# Redesigning an antibody against a DUF2442 domain-containing protein

Target, a DUF2442 domain-containing protein from Bacteroidota: MENKIKIWFDESQIFIKTILGEQKSMPLKWFPKLLNASKEEREDYSISPFGIHWENIDEDLSFEGFNSFSK

Starting antibody, heavy chain (HC) then light chain (LC), each numbered sequentially from its own first residue: VH: QVQLQQSGGGSVKPGGSLKLSCSASGFTVSSYLFSWVRQTPEKRLEWVASMMRSGTAPYPDTVKGRFTISRDTVKNIVYLQMSSLRSEDTAMYYCVRKSDDSAYWGQGTTVTVSS VL: DVLLTQTPLSLPVSLGEQASISCRSSQSILSYSGTIYLEWYLQKPGQSPKLLIYKVSNRASGVPDRFSGSGSGTDFTLKISRVEAEDLGIYYCFQSLNGRSTFGGGTKLEIK

This is the structural model for those sequences.
């Protein structure tokens, strides 16, 4: 029951769907390592209280960042 | 074995600066999330800084702009640079290596800010 | 920021009795992933705090099963089924929603 968040990408944004069903996004241009990552790299993440971590490419996205950004 | 050895505390007048050190052994500091947590004389615990594995470093508003967490991956040390210190910053400061299911705390370093 | 309110502030008990400590959050601490990062720490005299319970109800390694955590929403509870002398100290609840961590004010467990 741990990771119920859905994560996906288009050419310009990263999207999440929260446990409560809310869709949020942030611009990928803010995260160059994630923008330039392979599909396998983008799928290899972990979740913490802070947010989403792609440890193999040293990128973090905060949940607070998704709260602050309105599409 | 995991060990966190702290140093760098002391007494300073208001407006002064101190740099706290947290020397790690048994693991690499860049591989873990670190936090600094302080305990006031009234025994209240307060989070004051974190550093993610990537180097991202959040702070609470009470210390943002005055405190900076950093690390030296060669020496395997995590630091807390404190500036513009106030009397309310007087506390025992702990470094903490944190994961979802564990927390390793250093022994604590006392900081006293008084005139 | 999320305020955590602990009750009671002081809890005198006899050895072998059950102890119960309440922690109430000022708002929901349900993260976007569905995880509630609510923890309990014990600080024994002269020591650094030690993790007892993580994610509401999971015991950390080495923590005896007489310690249990529960709760949902904004109301969380730590129970000690049979208090032993080694359990004395100050208990803190802790939350870390969005990486902005806060602690409860503490509950001092002491022998009658």
């Amino acid at each position: 029951m741990e990771n119920k968040i859905k994560i996906w990408f288009d050419e310009s944004q990263i999207f999440i769907k929260t446990i409560l069903g809310e869709q949020k996004s942030m611009p990928l241009k803010w995260f160059p390592k994630l923008l330039n990552a392979s599909k396998e790299e983008r799928e290899d993440y972990s979740i913490s209280p802070f947010g989403i971590h792609w440890e193999n490419i040293d990128e973090d996205l905060s949940f607070e960042g998704f709260n602050s950004f309105s599409k | 074995q995991v060990q966190l050895q702290q140093s760098g505390g002391g007494s300073v007048k208001p407006g002064g600066s101190l740099k706290l050190s947290c020397s790690a052994s048994g693991f690499t500091v860049s591989s873990y999330l670190f936090s600094w947590v302080r305990q006031t004389p009234e025994k209240r615990l307060e989070w004051v800084a974190s550093m993610m594995r990537s180097g991202t470093a959040p702070y609470p508003d009470t210390v943002k702009g005055r405190f900076t967490i950093s690390r030296d991956t060669v020496k395997n040390i995590v630091y807390l640079q404190m500036s513009s210190l106030r009397s309310e910053d007087t506390a025992m400061y702990y470094c903490v290596r944190k994961s979802d299911d564990s927390a390793y705390w250093g022994q604590g370093t006392t900081v006293t800010v008084s005139s | 920021d999320v305020l955590l309110t602990q009750t009671p502030l002081s809890l005198p008990v006899s050895l072998g009795e059950q102890a119960s400590i309440s922690c109430r959050s000022s708002q929901s601490i349900l993260s976007y992933s569905g995880t509630i990062y609510l923890e309990w720490y014990l600080q024994k005299p002269g020591q650094s705090p030690k993790l007892l319970i993580y994610k509401v109800s999971n015991r950390a390694s080495g923590v005896p099963d007489r310690f249990s955590g529960s709760g949902s929403g904004t109301d969380f509870t730590l129970k000690i089924s049979r208090v032993e002398a080694e359990d004395l100290g100050i208990y803190y609840c802790f939350q870390s929603l969005n990486g902005r961590s806060t602690f409860g004010g503490g509950t001092k467990l002491e022998i009658k």

Every structure and every effect described below is computed by a prediction model, and none has been confirmed by experiment.

## 1. HC L33W

Problem: The template, meaning the best design so far, is the starting antibody. Residue 33 lies in CDR-H1. Could HC L33W weaken the predicted interaction with the target?

Solution: Unlikely; it is predicted to strengthen it. L33 has no steady contact with the target, whereas W33 lies against the target's S48, F50 and H53. A likely reason is that the broad aromatic ring covers a surface leucine leaves open, with F50 a natural partner. The swap joins the template.

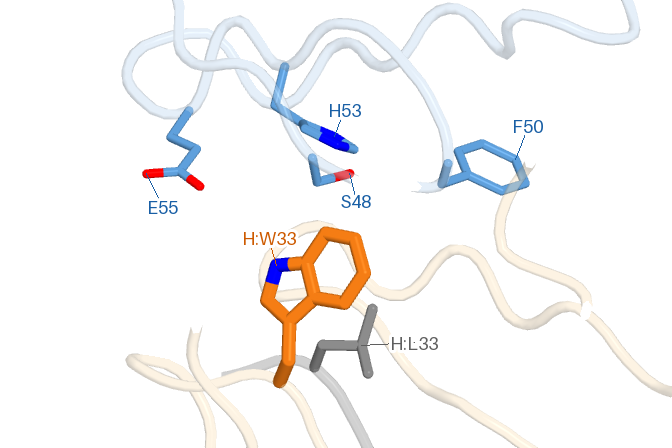
HC L33W beside target residues S48, F50, H53 and E55, with the old side chain in gray, the new one in orange and the target in blue. Only one of the repeated predictions is pictured each time, with dashes for its possible hydrogen bonds; only those that persist from model to model count as bonds in the text.

## 2. HC W33D, LC T35H and LC Y37E

Problem: Three swaps arrive together, one in CDR-H1 and two in CDR-L1. Evaluate their joint effect on the predicted affinity of the binder for the target.

Solution: Predicted affinity decreases sharply, and the template stands. In the template, HC W33 covers the target's S48, F50 and H53, LC Y37 rests on its S48 and P49, and LC T35 has no steady contact. The model finds no reliable placement for the variant, so its new contacts can't be read. Two aromatic rings giving way to acids probably hurts, but the round can't divide the blame.

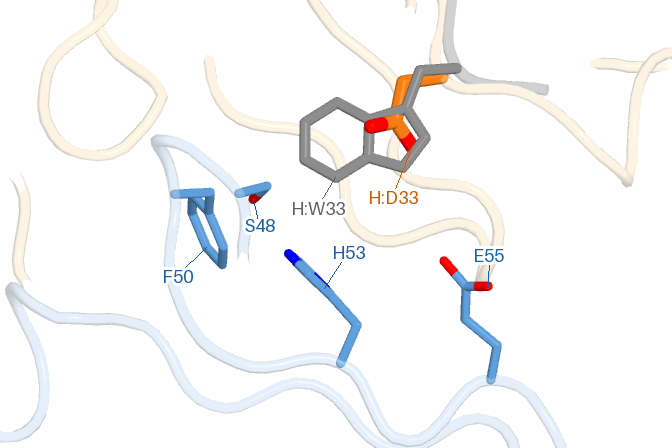
HC W33D, laid onto the template's pose, near target residues S48, F50, H53 and E55.

## 3. LC S33D, LC N98A and LC R100H

Problem: One swap falls in CDR-L1 and two in CDR-L3. Would this variant be predicted to bind the target better or worse than the template?

Solution: Far worse than the template, by prediction, so none is kept. LC N98 shares a backbone-to-backbone hydrogen bond with the target's P49 and also touches its E64. LC S33 and LC R100 make only marginal contacts in this model. The variant has no dependable pose, and nothing here shows which swap matters most.

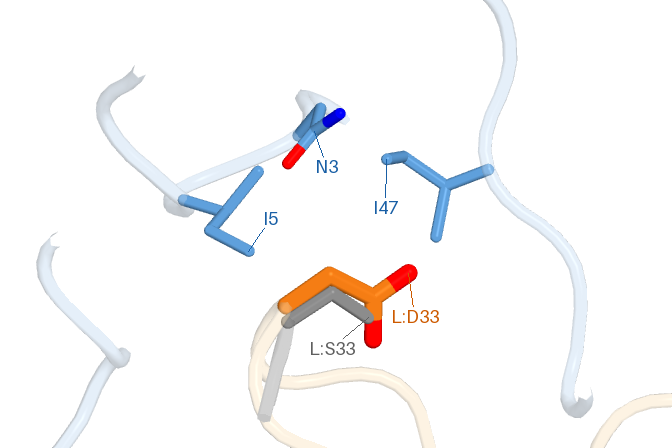
LC S33D near target residues N3, I5 and I47.

## 4. HC S54A and LC Y37W

Problem: The first swap is in CDR-H2, the second in CDR-L1. Could the pair weaken the predicted interaction with the target?

Solution: Unlikely; it is predicted to strengthen it, and both swaps are carried forward. HC S54 touches the target's D58 and hydrogen-bonds to D60. HC A54 reaches D58, E59 and D60, with its own backbone now bonding to D60. LC W37 keeps tyrosine's contacts with the target's S48 and P49. The small alanine may let the loop sit closer, though the swaps were not tested apart.

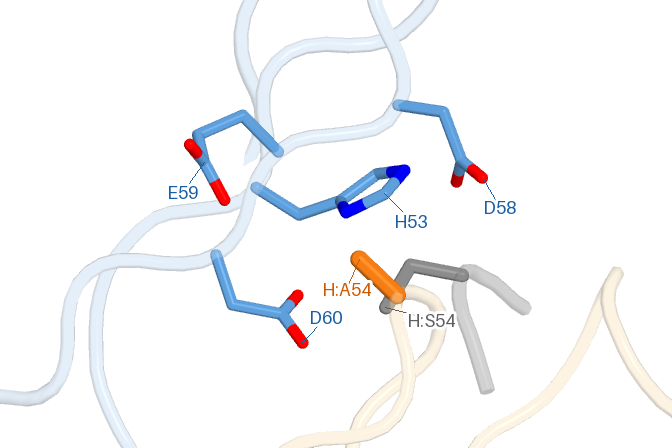
HC S54A beside target residues H53, D58, E59 and D60.

## 5. HC G55P and LC G99D

Problem: Two glycines are replaced, one in CDR-H2 and one in CDR-L3. Evaluate the effect on the predicted affinity of the binder for the target.

Solution: Predicted affinity falls steeply, and the template is unchanged. Both glycines work through their backbones: HC G55 hydrogen-bonds to the target's D60, and LC G99 pairs with the backbone of its P49. The variant gets no trustworthy pose. Proline has no backbone N–H to give and is rigid, which may be part of the trouble, but LC G99D changed at the same time.

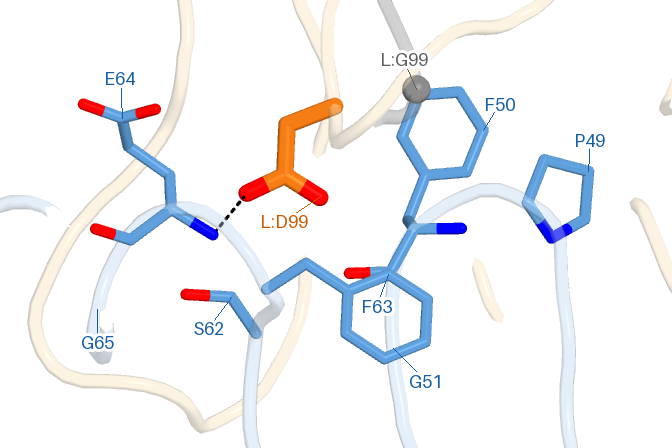
LC G99D near target residues P49, F50, G51, S62, F63, E64 and G65.

## 6. HC S50Y, LC Y32V and LC G34S

Problem: This round alters CDR-H2 once and CDR-L1 twice. Would the variant be predicted to bind the target better or worse than the template?

Solution: Far worse than the template, the model says, so all three are dropped. HC Y50 still meets the target's F50, as serine did. LC S34 gains a hydrogen bond to the backbone of the target's N3. LC Y32, however, touches the target's I16, T18, K24, F63 and N67 and hydrogen-bonds to I19 and N67; V32 keeps only T18 and F63, adding I5. That loss is a plausible cause, though not an isolated one.

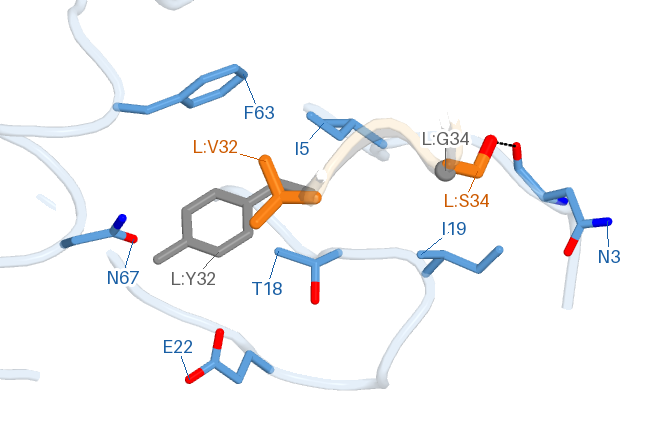
LC Y32V and LC G34S near target residues N3, I5, T18, I19, E22, F63 and N67.

## 7. HC G55S, LC G34Y and LC N98M

Problem: The swaps fall in CDR-H2, CDR-L1 and CDR-L3. Could they weaken the predicted interaction with the target?

Solution: Yes, very likely; the predicted loss is large, and the template stays put. HC S55 loses the backbone hydrogen bond to the target's D60, and HC R53 moves its salt bridge from the target's E55 to D58. LC M98 gives up its backbone bond to P49 and leans on F63 instead. LC Y34 gains contact with N3. New contacts don't seem to repay the lost hydrogen bonds, but the swaps can't be separated.

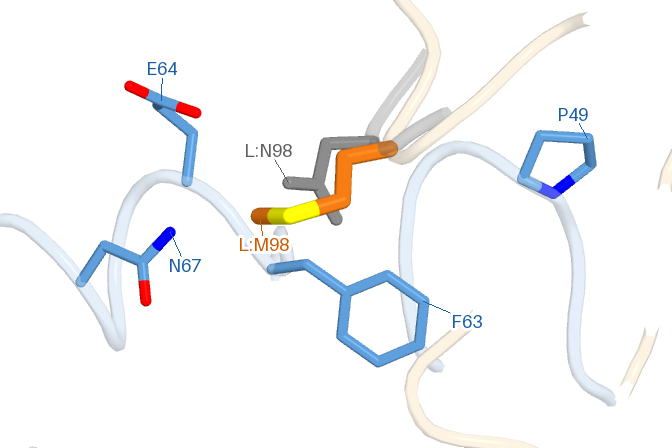
LC N98M near target residues P49, F63, E64 and N67.

## 8. HC A54K

Problem: A single swap in CDR-H2 replaces a small side chain with a long, positively charged one. Evaluate its effect on the predicted affinity of the binder for the target.

Solution: Predicted affinity decreases greatly, and A54 remains. Charge alone would suggest otherwise, since the target offers D58, E59 and D60 here. Yet K54 loses contact with E59 and the backbone hydrogen bond to D60, while neighboring HC M52 lets go of the target's D60 and S62. The likely problem is bulk disturbing a close-fitting loop.

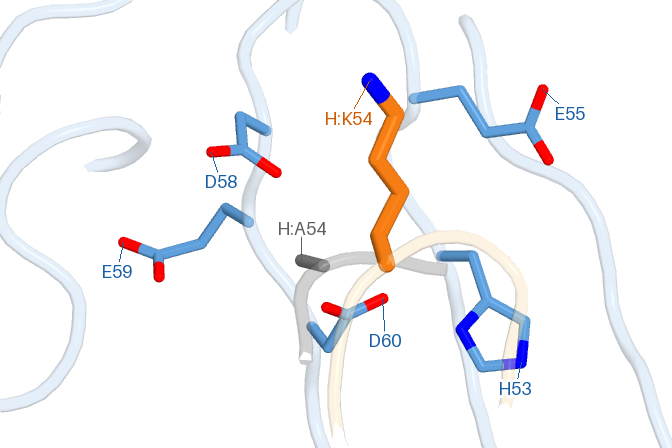
HC A54K beside target residues H53, E55, D58, E59 and D60.

## 9. HC A54N, LC S33Y and LC W37V

Problem: One CDR-H2 swap is joined by two in CDR-L1. Would this variant be predicted to bind the target better or worse than the template?

Solution: Far worse than the template, by prediction; nothing is kept. HC A54 sits snugly by the target's D58, E59 and D60, LC S33 shares a backbone-to-backbone hydrogen bond with K4, and LC W37 covers S48 and P49. The model offers no reliable pose for the variant. Valine covers less surface than tryptophan, which may contribute, but three changes are tangled together.

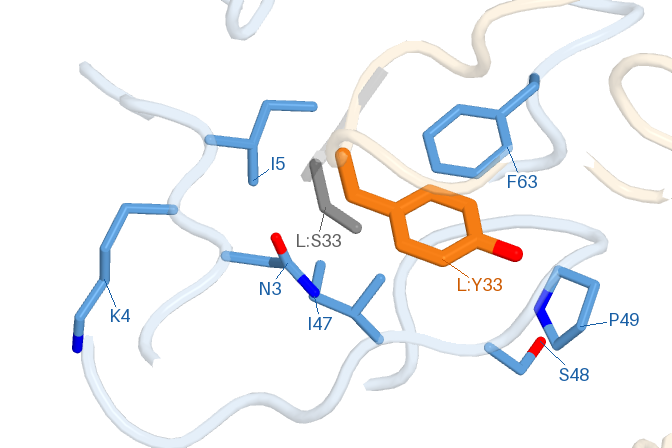
LC S33Y near target residues N3, K4, I5, I47, S48, P49 and F63.

## 10. LC Y32A and LC S96P

Problem: These swaps sit in CDR-L1 and CDR-L3. Could they weaken the predicted interaction with the target?

Solution: Yes, and probably by a wide margin; the template holds. LC Y32 spans the target's I16, T18, K24, F63 and N67, while LC S96 touches P49. The variant has no dependable pose. Alanine removes the whole aromatic ring and its hydroxyl, a probable contributor, though S96P may share the blame.

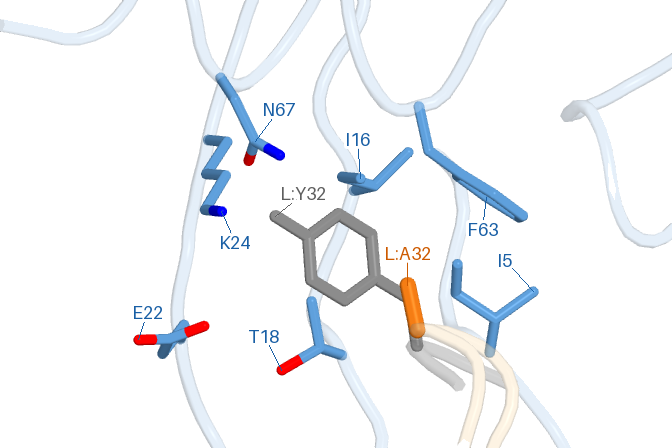
LC Y32A near target residues I5, I16, T18, E22, K24, F63 and N67.

## 11. LC G34D and LC G99M

Problem: Two light-chain glycines change, one in CDR-L1 and one in CDR-L3. Evaluate the effect on the predicted affinity of the binder for the target.

Solution: Predicted affinity drops substantially, and both glycines stay. LC G34 only grazes the target's I19, while LC G99 pairs with the backbone of P49. With no reliable pose for the variant, the contacts can't show which swap does the harm. Added side-chain bulk at either glycine is a possible cause.

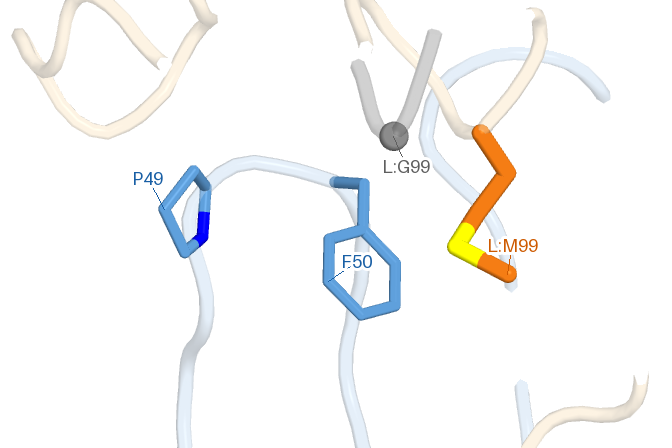
LC G99M near target residues P49 and F50.

## 12. HC G55M

Problem: The CDR-H2 glycine is now changed alone. Would the HC G55M variant be predicted to bind the target better or worse than the template?

Solution: Far worse than the template, according to the model, so G55 stays. M55 gains contacts with the target's F50, D60 and S62, but glycine's backbone hydrogen bond to D60 disappears. Around it, HC M52 leaves D60 and S62 for H53, and HC R53 trades its salt bridge with E55 for one with D58. The larger side chain appears to shift the loop.

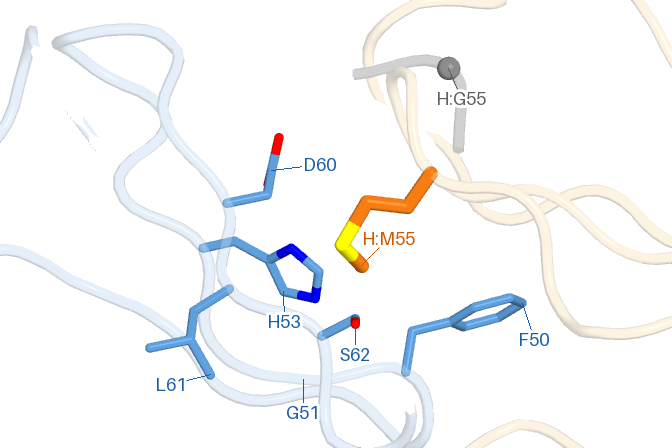
HC G55M, with the old binder laid onto the new pose, near target residues F50, G51, H53, D60, L61 and S62.

## 13. LC Y32L

Problem: This CDR-L1 swap, made alone, keeps a sizeable oily side chain but no ring or hydroxyl. Could it weaken the predicted interaction with the target?

Solution: Yes, it likely weakens it severely, and Y32 remains. L32 holds on to the target's T18, K24 and F63, and even the backbone-to-backbone hydrogen bond with I19. It loses I16, N67 and the hydrogen bond to N67. Oily bulk alone therefore seems insufficient here.

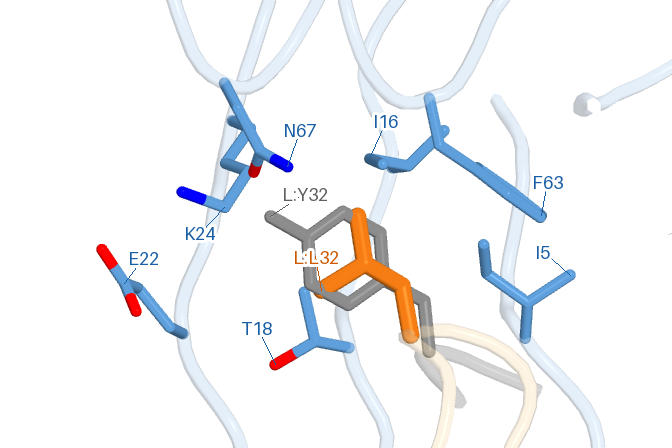
LC Y32L near target residues I5, I16, T18, E22, K24, F63 and N67.

## 14. HC P58F, HC S102D and LC S33D

Problem: The swaps lie in CDR-H2, CDR-H3 and CDR-L1. Evaluate their joint effect on the predicted affinity of the binder for the target.

Solution: Predicted affinity increases, and all three enter the template. HC P58 touches only the target's F50; F58 reaches F50, S62 and E64, a plausible benefit of its larger aromatic ring. HC residue 102 has no steady target contact before or after. LC D33 gives up the backbone bond to K4 and lies by I5 and I47, not an obvious gain for a charged group. The credit stays shared.

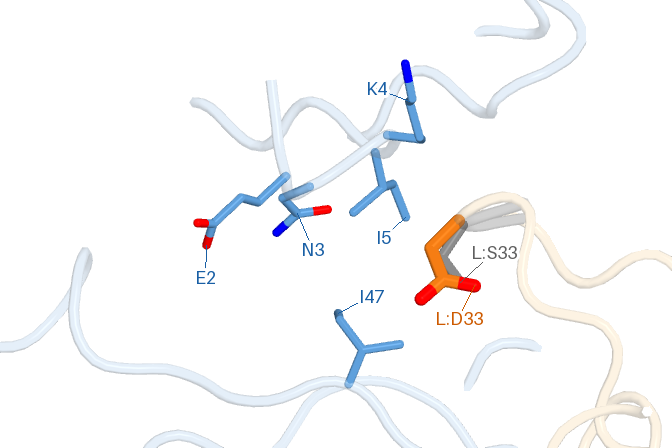
LC S33D near target residues E2, N3, K4, I5 and I47.

## 15. HC K98R

Problem: This CDR-H3 swap exchanges one positively charged side chain for another. Would the HC K98R variant be predicted to bind the target better or worse than the template?

Solution: Neither; it is predicted to be about the same, so K98 is retained. Neither side chain makes a steady contact with the target, and the charge is unchanged, which fits the flat result.

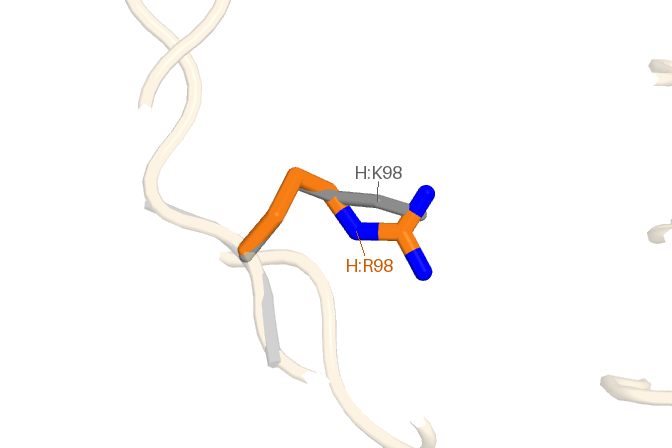
HC K98R, with no target residue close enough to be drawn.

## The final design

The overall best is the template from round 14, carrying HC L33W, S54A, P58F and S102D with LC S33D and Y37W. It is predicted to bind far better than the starting antibody.

Final antibody, HC then LC: VH: QVQLQQSGGGSVKPGGSLKLSCSASGFTVSSYWFSWVRQTPEKRLEWVASMMRAGTAFYPDTVKGRFTISRDTVKNIVYLQMSSLRSEDTAMYYCVRKSDDDAYWGQGTTVTVSS VL: DVLLTQTPLSLPVSLGEQASISCRSSQSILSYDGTIWLEWYLQKPGQSPKLLIYKVSNRASGVPDRFSGSGSGTDFTLKISRVEAEDLGIYYCFQSLNGRSTFGGGTKLEIK

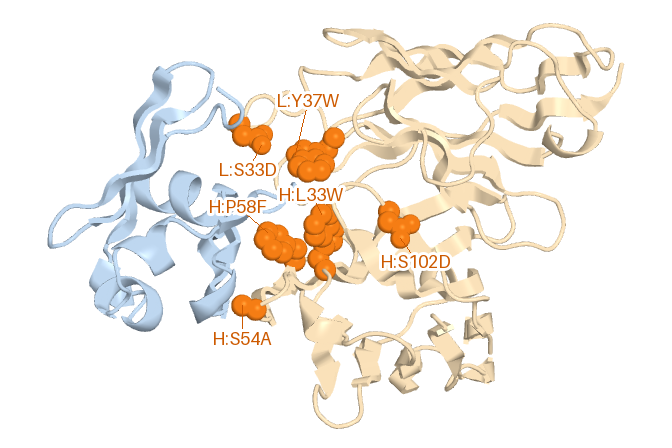
The whole final complex, with the target in pale blue, the binder in pale orange and the side chains that differ from the start as orange spheres.

## What this target wants from a binder

The predictions favor aromatic side chains around the target's F50. HC W33 is the clearest case, having improved the design alone; HC F58 fits the pattern but arrived with other swaps. LC W37 covers the target's S48 and P49, again without isolated proof.

LC Y32 should stay tyrosine: valine, alanine and leucine all accompany large predicted losses, leucine on its own.

In CDR-H2, the predictions favor a small residue at 54 and glycine at 55, close to the target's D60. Lysine at 54 and methionine at 55 each fail alone, so extra contacts or a matching charge don't guarantee a gain. HC R53 suits the acidic E55.

In CDR-L3, N98 and G99 pair with the backbone of P49 and are best left alone, though their swaps were only tried in combination. The same caution covers LC G34. LC D33 appears in both a losing and a winning combination, so its own value remains open.